The target was UPF0122 protein HER12_01540 from Spiroplasma.

Target sequence: MNSLHLEKVEHYYSLFALYHPLLTDKQQKYFREYFLNNLSLQEIAKSLKVSRNAVSDSLQKTMKLLDEYEKKLHLYKKYQARKKIYDKHLDSQFVLKLQEIDKI

Starting nanobody, numbered sequentially along the chain: QVQLVETGGGLVQPGGSLRLSCTASGYIPSILSSNWVRQAPGKGLEWLSGILDFGGITYYVDSVKGRFTISRDNAKNTLYLQMNSLQPDDTAVYFCARRALGEDGTTTYYWGQGTQVTVSS

Predicted structure:
């Protein structure tokens, strides 16, 4: 696996961790099999007794939804911006408190 | 530049356990995720488990769930993989991989050199 594939996996799984409650159970299942379990479209289709096109269509829709949610809500981008600030000030009591809030 | 070093590999019998460590040194950038990846003989890379810096969320591929546990100690800049109930098909070189966020917003993966795990009678 090259770094571009791993980077794509991390990107969508980071968004998935934030937004998965907004996805259907089927969308979550296909996403996990493809991105987390590294199965091919054909392997997922065989395992779950669905067409390869059904799996592909579901994955494309899910990735589009995750990108749309982040485009509108920016939860991950805002987190990254806060993280850059926090990492420069880890001895600050204010930063420590803010990091605890972000864990909720 | 950050350097990642894996330790704790070795030879173990089926059913045994090993604990892998990955220590970061040098200039340590902002880390978005920390991951364990393995490469079995003659096969491609298999991503196993990760910790997202966001929320400290951990996740695993199904084949290792319940057997492997990822954890970290941020004070020691160390990532761990506790591997239990090891089987021969877990034999591989295990790599630590961390995704870093640059000041310009770009991301880069840093890889360790790997540690060999061999599960054999």
């Amino acid at each position: 696996m090259n770094s571009l594939h791993l980077e794509k996996v991390e990107h969508y799984y980071s968004l998935f961790a934030l937004y998965h409650p907004l996805l259907t159970d089927k969308q979550q299942k296909y996403f996990r099999e493809y991105f987390l379990n590294n199965l091919s479209l054909q392997e997922i289709a065989k395992s779950l007794k669905v067409s390869r096109n059904a799996v592909s269509d579901s994955l494309q829709k899910t990735m589009k939804l995750l990108d749309e949610y982040e485009k509108k809500l920016h939860l991950y981008k805002k987190y990254q911006a806060r993280k850059k600030i926090y990492d420069k000030h880890l001895d600050s009591q204010f930063v420590l408190k803010l990091q605890e809030i972000d864990k909720i | 530049q950050v350097q990642l070093v894996e330790t704790g590999g070795g030879l173990v019998q089926p059913g045994g356990s090993l604990r892998l460590s990955c220590t970061a040194s040098g200039y340590i950038p902002s880390i978005l995720s920390s991951n364990w990846v393995r490469q079995a003989p003659g096969k491609g890379l298999e991503w196993l488990s990760g910790i997202l810096d966001f929320g400290g969320i951990t996740y695993y591929v199904d084949s290792v769930k319940g057997r492997f546990t990822i954890s970290r100690d941020n004070a020691k800049n160390t990532l761990y993989l506790q591997m239990n109930s090891l089987q021969p098909d877990d034999t591989a070189v295990y790599f630590c991989a961390r995704r870093a966020l640059g000041e310009d917003g770009t991301t880069t993966y840093y890889w360790g050199q790997g540690t060999q795990v061999t599960v054999s009678s």

All structures and mutational effects described here were predicted by computation, not measured.

## Design 1: Leu101→Glu

After Leu101→Glu in the binder's CDR3, the predicted affinity for the target was lower. Leucine had rested against target Gln80 and Lys84, whereas the mutant could not be placed reliably. Glutamate might have paired with the lysine's charge, but nonpolar contact with these side chains apparently mattered more.

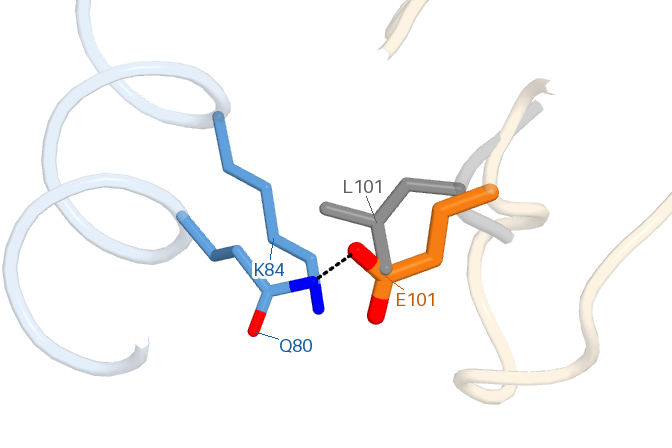
Leu101→Glu beside Gln80 and Lys84, with the old side chain gray, the new one orange and target residues blue. Dashes in these pictures mark polar contacts in a single prediction; a bond that most other predictions lack is treated as absent in the text.

## Design 2: Arg99→Ile

Our model estimated that Arg99→Ile in CDR3 diminished binding. Arginine had formed a salt bridge with target Glu10, which a short, uncharged isoleucine cannot do. That loss was the likely cause, although the mutant's position was uncertain.

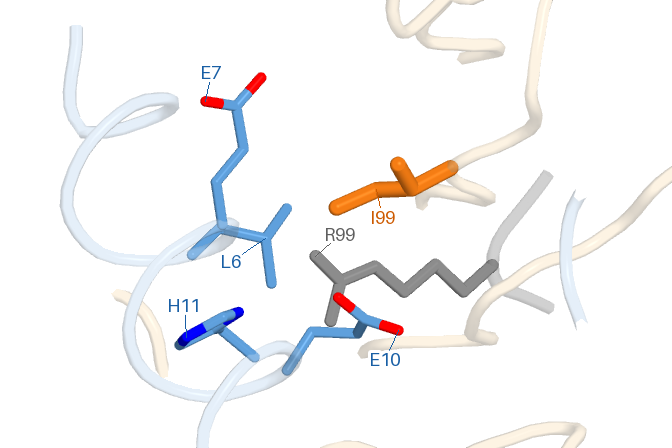
Arg99→Ile with target Leu6, Glu7, Glu10 and His11.

## Design 3: Ser30→Tyr/Ile31→Gln

Ser30→Tyr/Ile31→Gln in CDR1 was predicted to preserve affinity compared with the incumbent, the best design so far, which remained the starting nanobody. Serine had hydrogen-bonded to target Asp87; tyrosine did so through its backbone and leaned on target Lys84. Position 31 kept its hydrogen bond to target Lys83, a backbone interaction available to either residue.

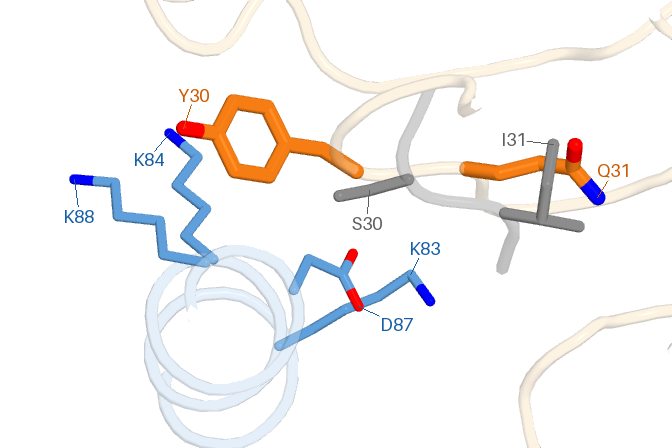
Ser30→Tyr/Ile31→Gln with target Lys83, Lys84, Asp87 and Lys88.

## Design 4: Phe54→Ile

After Phe54→Ile in CDR2, the computed affinity was higher, and this design became the incumbent. Phenylalanine had touched target Leu18 and Tyr79. Isoleucine kept those contacts and the backbone hydrogen bond to Tyr79, and also reached target Ser14 and Ala17. Nearby, binder Leu52 settled against target Glu10. A compact, branched side chain probably fitted this helical surface better than a flat ring.

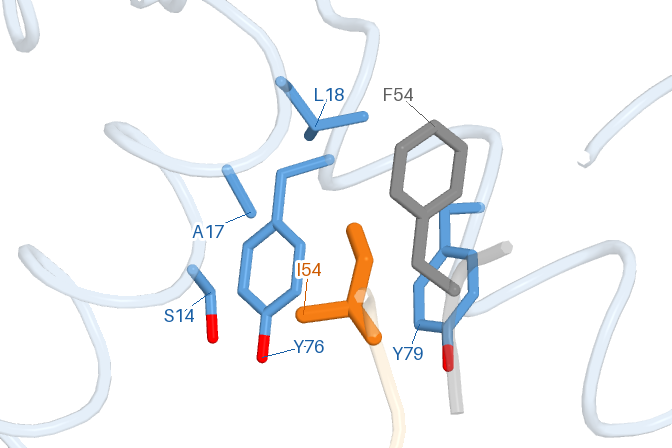
Phe54→Ile among target Ser14, Ala17, Leu18, Tyr76 and Tyr79.

## Design 5: Gly105→Asp

Our model estimated that Gly105→Asp in CDR3 left binding essentially unchanged. Glycine had only grazed target Lys84, while aspartate formed a salt bridge with it. The cost of taking water away from the charges may have offset their attraction. The incumbent stood.

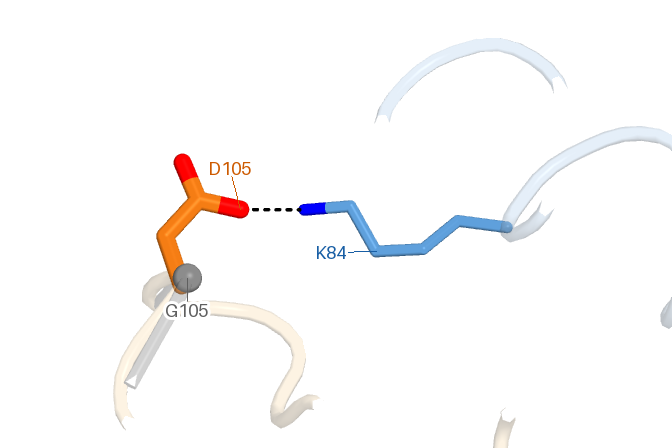
Gly105→Asp beside target Lys84.

## Design 6: Ile54→Gln

Ile54→Gln, compared with the incumbent, was predicted to reduce affinity. Glutamine still met target Leu18 and Tyr79 and kept the backbone hydrogen bond, but it gave up target Ser14 and Ala17. A flexible, polar side chain seemed a poor match for this largely nonpolar patch.

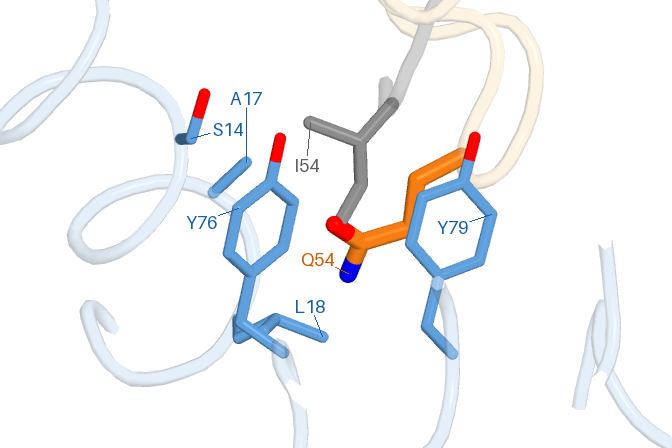
Ile54→Gln among target Ser14, Ala17, Leu18, Tyr76 and Tyr79.

## Design 7: Leu52→Gln

After Leu52→Gln in CDR2, the modelled affinity was lower. Leucine had lain against target Glu10 and Tyr13. Glutamine kept Tyr13 and hydrogen-bonded to target Ser14, but left Glu10, and the backbone hydrogen bonds from binder Ile31 and Ile54 to the target disappeared. The new polar contact apparently did not repay these losses.

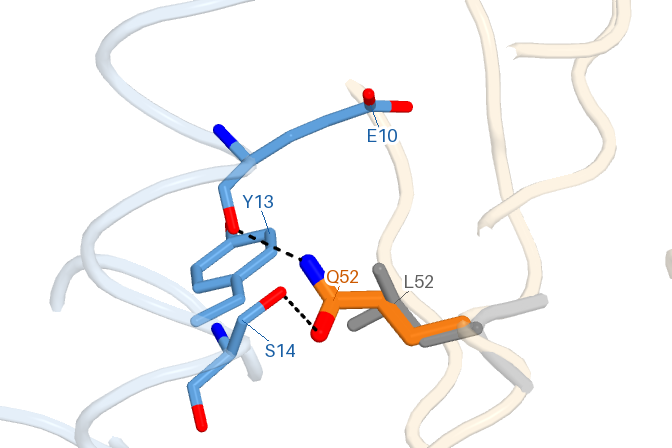
Leu52→Gln with target Glu10, Tyr13 and Ser14.

## Design 8: Thr107→Lys/Tyr109→Asn

Our model estimated that Thr107→Lys/Tyr109→Asn in CDR3 weakened binding. Threonine had hydrogen-bonded to target Glu7, which lysine only brushed despite its complementary charge. Tyrosine had touched target Ser3, while the smaller asparagine found no lasting partner. Either mutation, or both, could have been responsible.

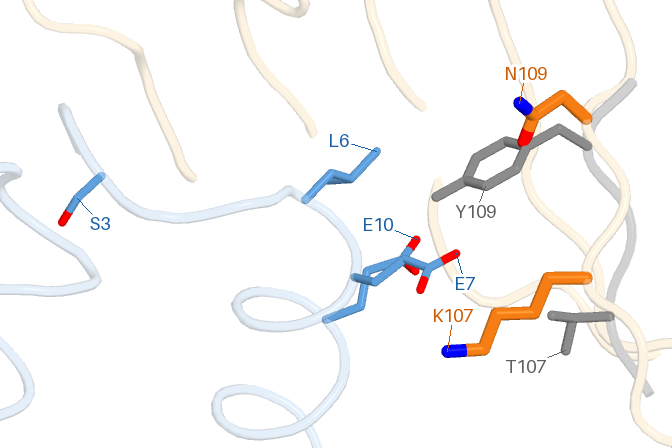
Thr107→Lys/Tyr109→Asn with target Ser3, Leu6, Glu7 and Glu10.

## Design 9: Gly56→Asp/Gly102→Leu

Gly56→Asp/Gly102→Leu was predicted to preserve the incumbent's affinity, and the pair was set aside. Position 56 in CDR2 had no stable target contact before or after, and position 102 in CDR3 stayed at the fringe of target Lys84. Both sites probably tolerated side chains because they were peripheral.

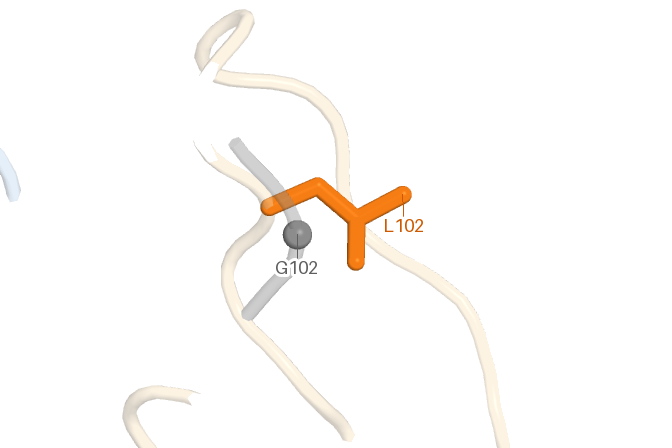
Gly102→Leu, with no target residue near enough to be drawn.

## Design 10: Ile54→Val

After Ile54→Val, the expected affinity was about the same, so isoleucine stayed. The shorter valine no longer reached target Ala17, but retained target Ser14, Leu18 and Tyr79 and the backbone hydrogen bond. The Ala17 contact thus appeared dispensable. What the favored residues shared, unlike phenylalanine and glutamine, was a nonpolar, β-branched shape and contact with Ser14.

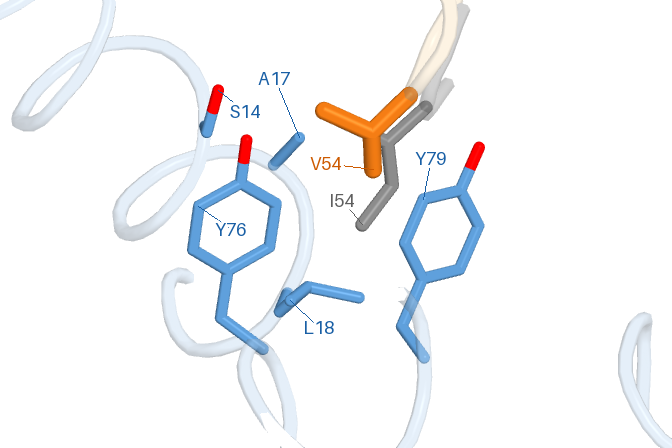
Ile54→Val among target Ser14, Ala17, Leu18, Tyr76 and Tyr79.

## Design 11: Leu32→Gln/Tyr109→Ile

Our model estimated that Leu32→Gln/Tyr109→Ile diminished binding. In CDR1, position 32 exchanged packing against target Lys83 for a hydrogen bond to target Tyr76. In CDR3, isoleucine lost tyrosine's contact with target Ser3 and established no other. Poorer packing was a plausible cause, but the mutations' shares could not be separated.

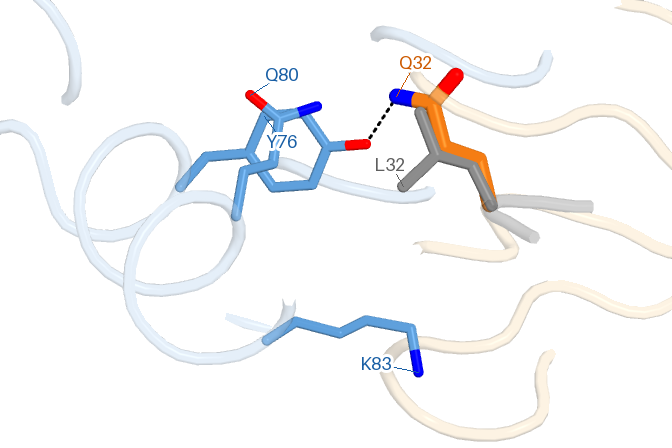
Leu32→Gln with target Tyr76, Gln80 and Lys83.

## Design 12: Tyr59→Arg

Tyr59→Arg in CDR2, compared with the incumbent, was predicted to enhance affinity, and it was carried forward with Ile54. Tyrosine had contacted target Leu6, Glu10 and Tyr13, with a hydrogen bond to Glu10; arginine lay against target Leu36 instead. That exchange alone did not explain the gain. The neighbors may have seated better, since binder Ser33, Asn35 and Ile57 now pressed against target Glu10, Leu6 and Tyr13, respectively.

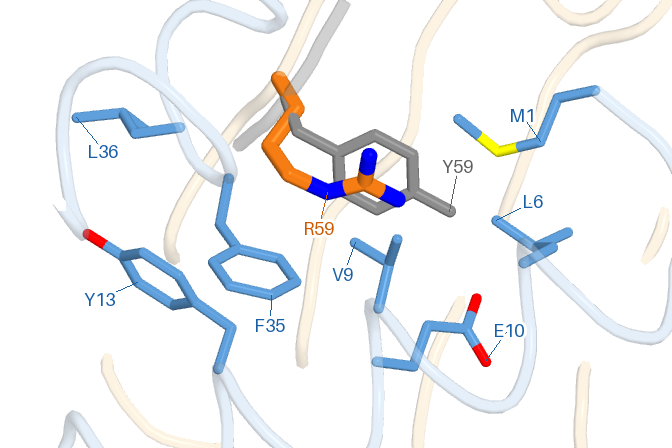
Tyr59→Arg with target residues including Leu6, Glu10, Tyr13 and Leu36.

## Design 13: Leu101→Ser

After Leu101→Ser, the predicted affinity fell below that of the new incumbent. Leucine had spanned target Gln80 and Lys84, whereas serine scarcely reached Gln80. Together with the glutamate of design 1, this suggested that the position needed nonpolar bulk to cover the hydrocarbon stems of those polar residues.

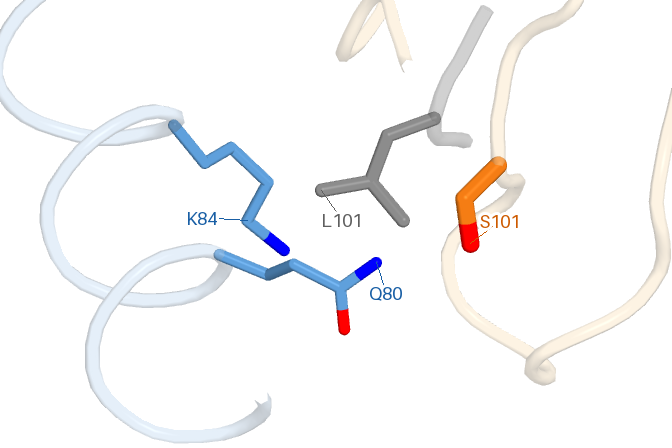
Leu101→Ser beside target Gln80 and Lys84.

## Design 14: Ser30→Gly

Our model estimated that Ser30→Gly greatly diminished binding. Serine had touched target Lys83 and hydrogen-bonded to target Asp87. Glycine offered only a backbone hydrogen bond to Asp87, and binder Ile31 and Leu32 also lost their contacts with Lys83. Since tyrosine had been tolerated here in design 3, the likely problem was that glycine's flexibility and lack of a side chain loosened CDR1.

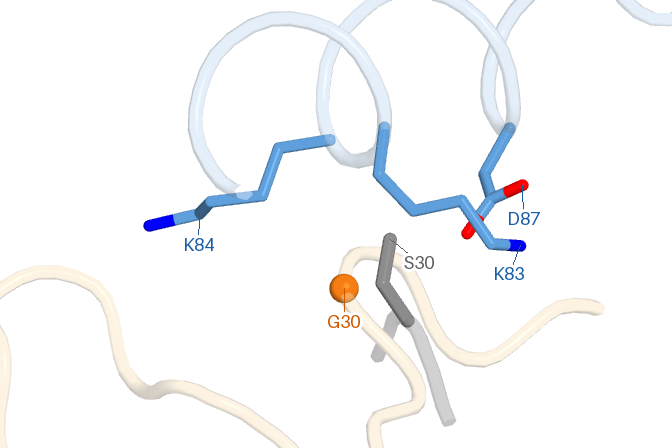
Ser30→Gly with target Lys83, Lys84 and Asp87.

## Design 15: Leu32→Ser/Tyr109→Val

Leu32→Ser/Tyr109→Val was predicted to reduce affinity sharply. In the incumbent, leucine lay along target Gln80 and Lys83, while tyrosine touched target Leu6 and hydrogen-bonded to target Glu10. Serine merely skimmed target Tyr76, valine made no persistent contact, and binder Leu101 came away from target Lys84. Shortening both side chains probably weakened separate parts of the interface at once, though neither mutation was tested alone.

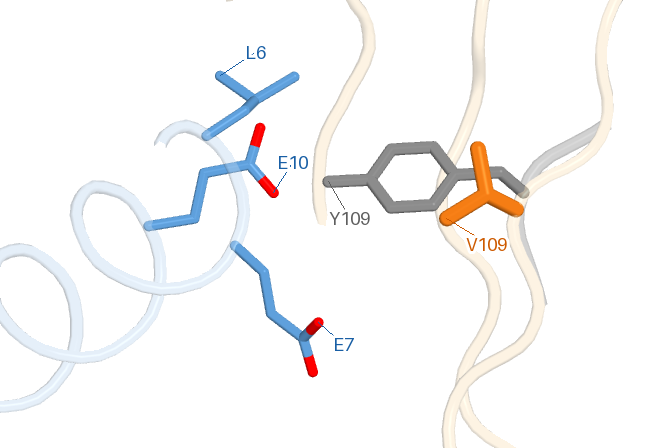
Tyr109→Val with target Leu6, Glu7 and Glu10.

## Design 16: Gly102→Leu/Gly105→Asp

After Gly102→Leu/Gly105→Asp, the computed affinity was higher, and both mutations were kept. Each glycine had made only glancing contact with target Lys84. Leucine did no more, while aspartate formed a salt bridge with it. Elsewhere, binder Arg99 and Tyr109 gained packing against target Glu7 and Glu10, respectively.

The same bridge had brought no clear benefit in design 5, nor had Leu102 alongside Asp56 in design 9. Replacing both glycines may have steadied CDR3, or the gain may have depended on Arg59, which those designs lacked.

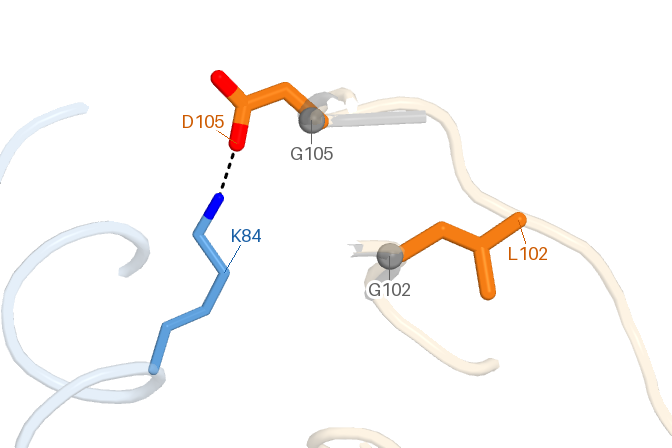
Gly102→Leu/Gly105→Asp beside target Lys84.

## The final design and the target's preferences

Design 16 was the best overall. It carried Phe54→Ile/Tyr59→Arg/Gly102→Leu/Gly105→Asp and was predicted to bind far better than the starting nanobody.

Final sequence: QVQLVETGGGLVQPGGSLRLSCTASGYIPSILSSNWVRQAPGKGLEWLSGILDIGGITRYVDSVKGRFTISRDNAKNTLYLQMNSLQPDDTAVYFCARRALLEDDTTTYYWGQGTQVTVSS

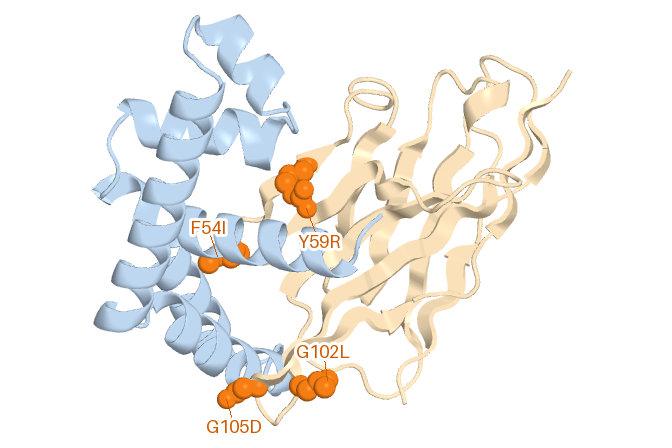
The final complex, with the target pale blue, the binder pale orange and the side chains that differ from the start as orange spheres.

The predictions favored nonpolar packing flanked by complementary charges. In the binder's CDR2, that meant isoleucine or valine at position 54 against target Ser14, Leu18 and Tyr79, leucine at 52 against target Glu10 and Tyr13, and arginine over tyrosine at 59. Target Glu7 and Glu10 were best served by a positive charge at binder position 99, supported by hydrogen bonds from Ser33, Asn35, Thr107 and Tyr109.

Along the target helix from Gln80 to Lys88, the favored binder placed leucines at 32 and 101 and a hydrogen-bonding serine at 30. Its Asp53, Asp105 and Glu103 paired with target Lys83, Lys84 and Lys88, respectively, although the gain with Asp105 appeared only in the company of Leu102 and Arg59.

The predictions argued against polar replacements at binder positions 52, 54 and 101, phenylalanine at 54, isoleucine in place of Arg99, and the paired mutations that removed Tyr109. They weighed most heavily against glycine at 30 and against shrinking Leu32 and Tyr109 together.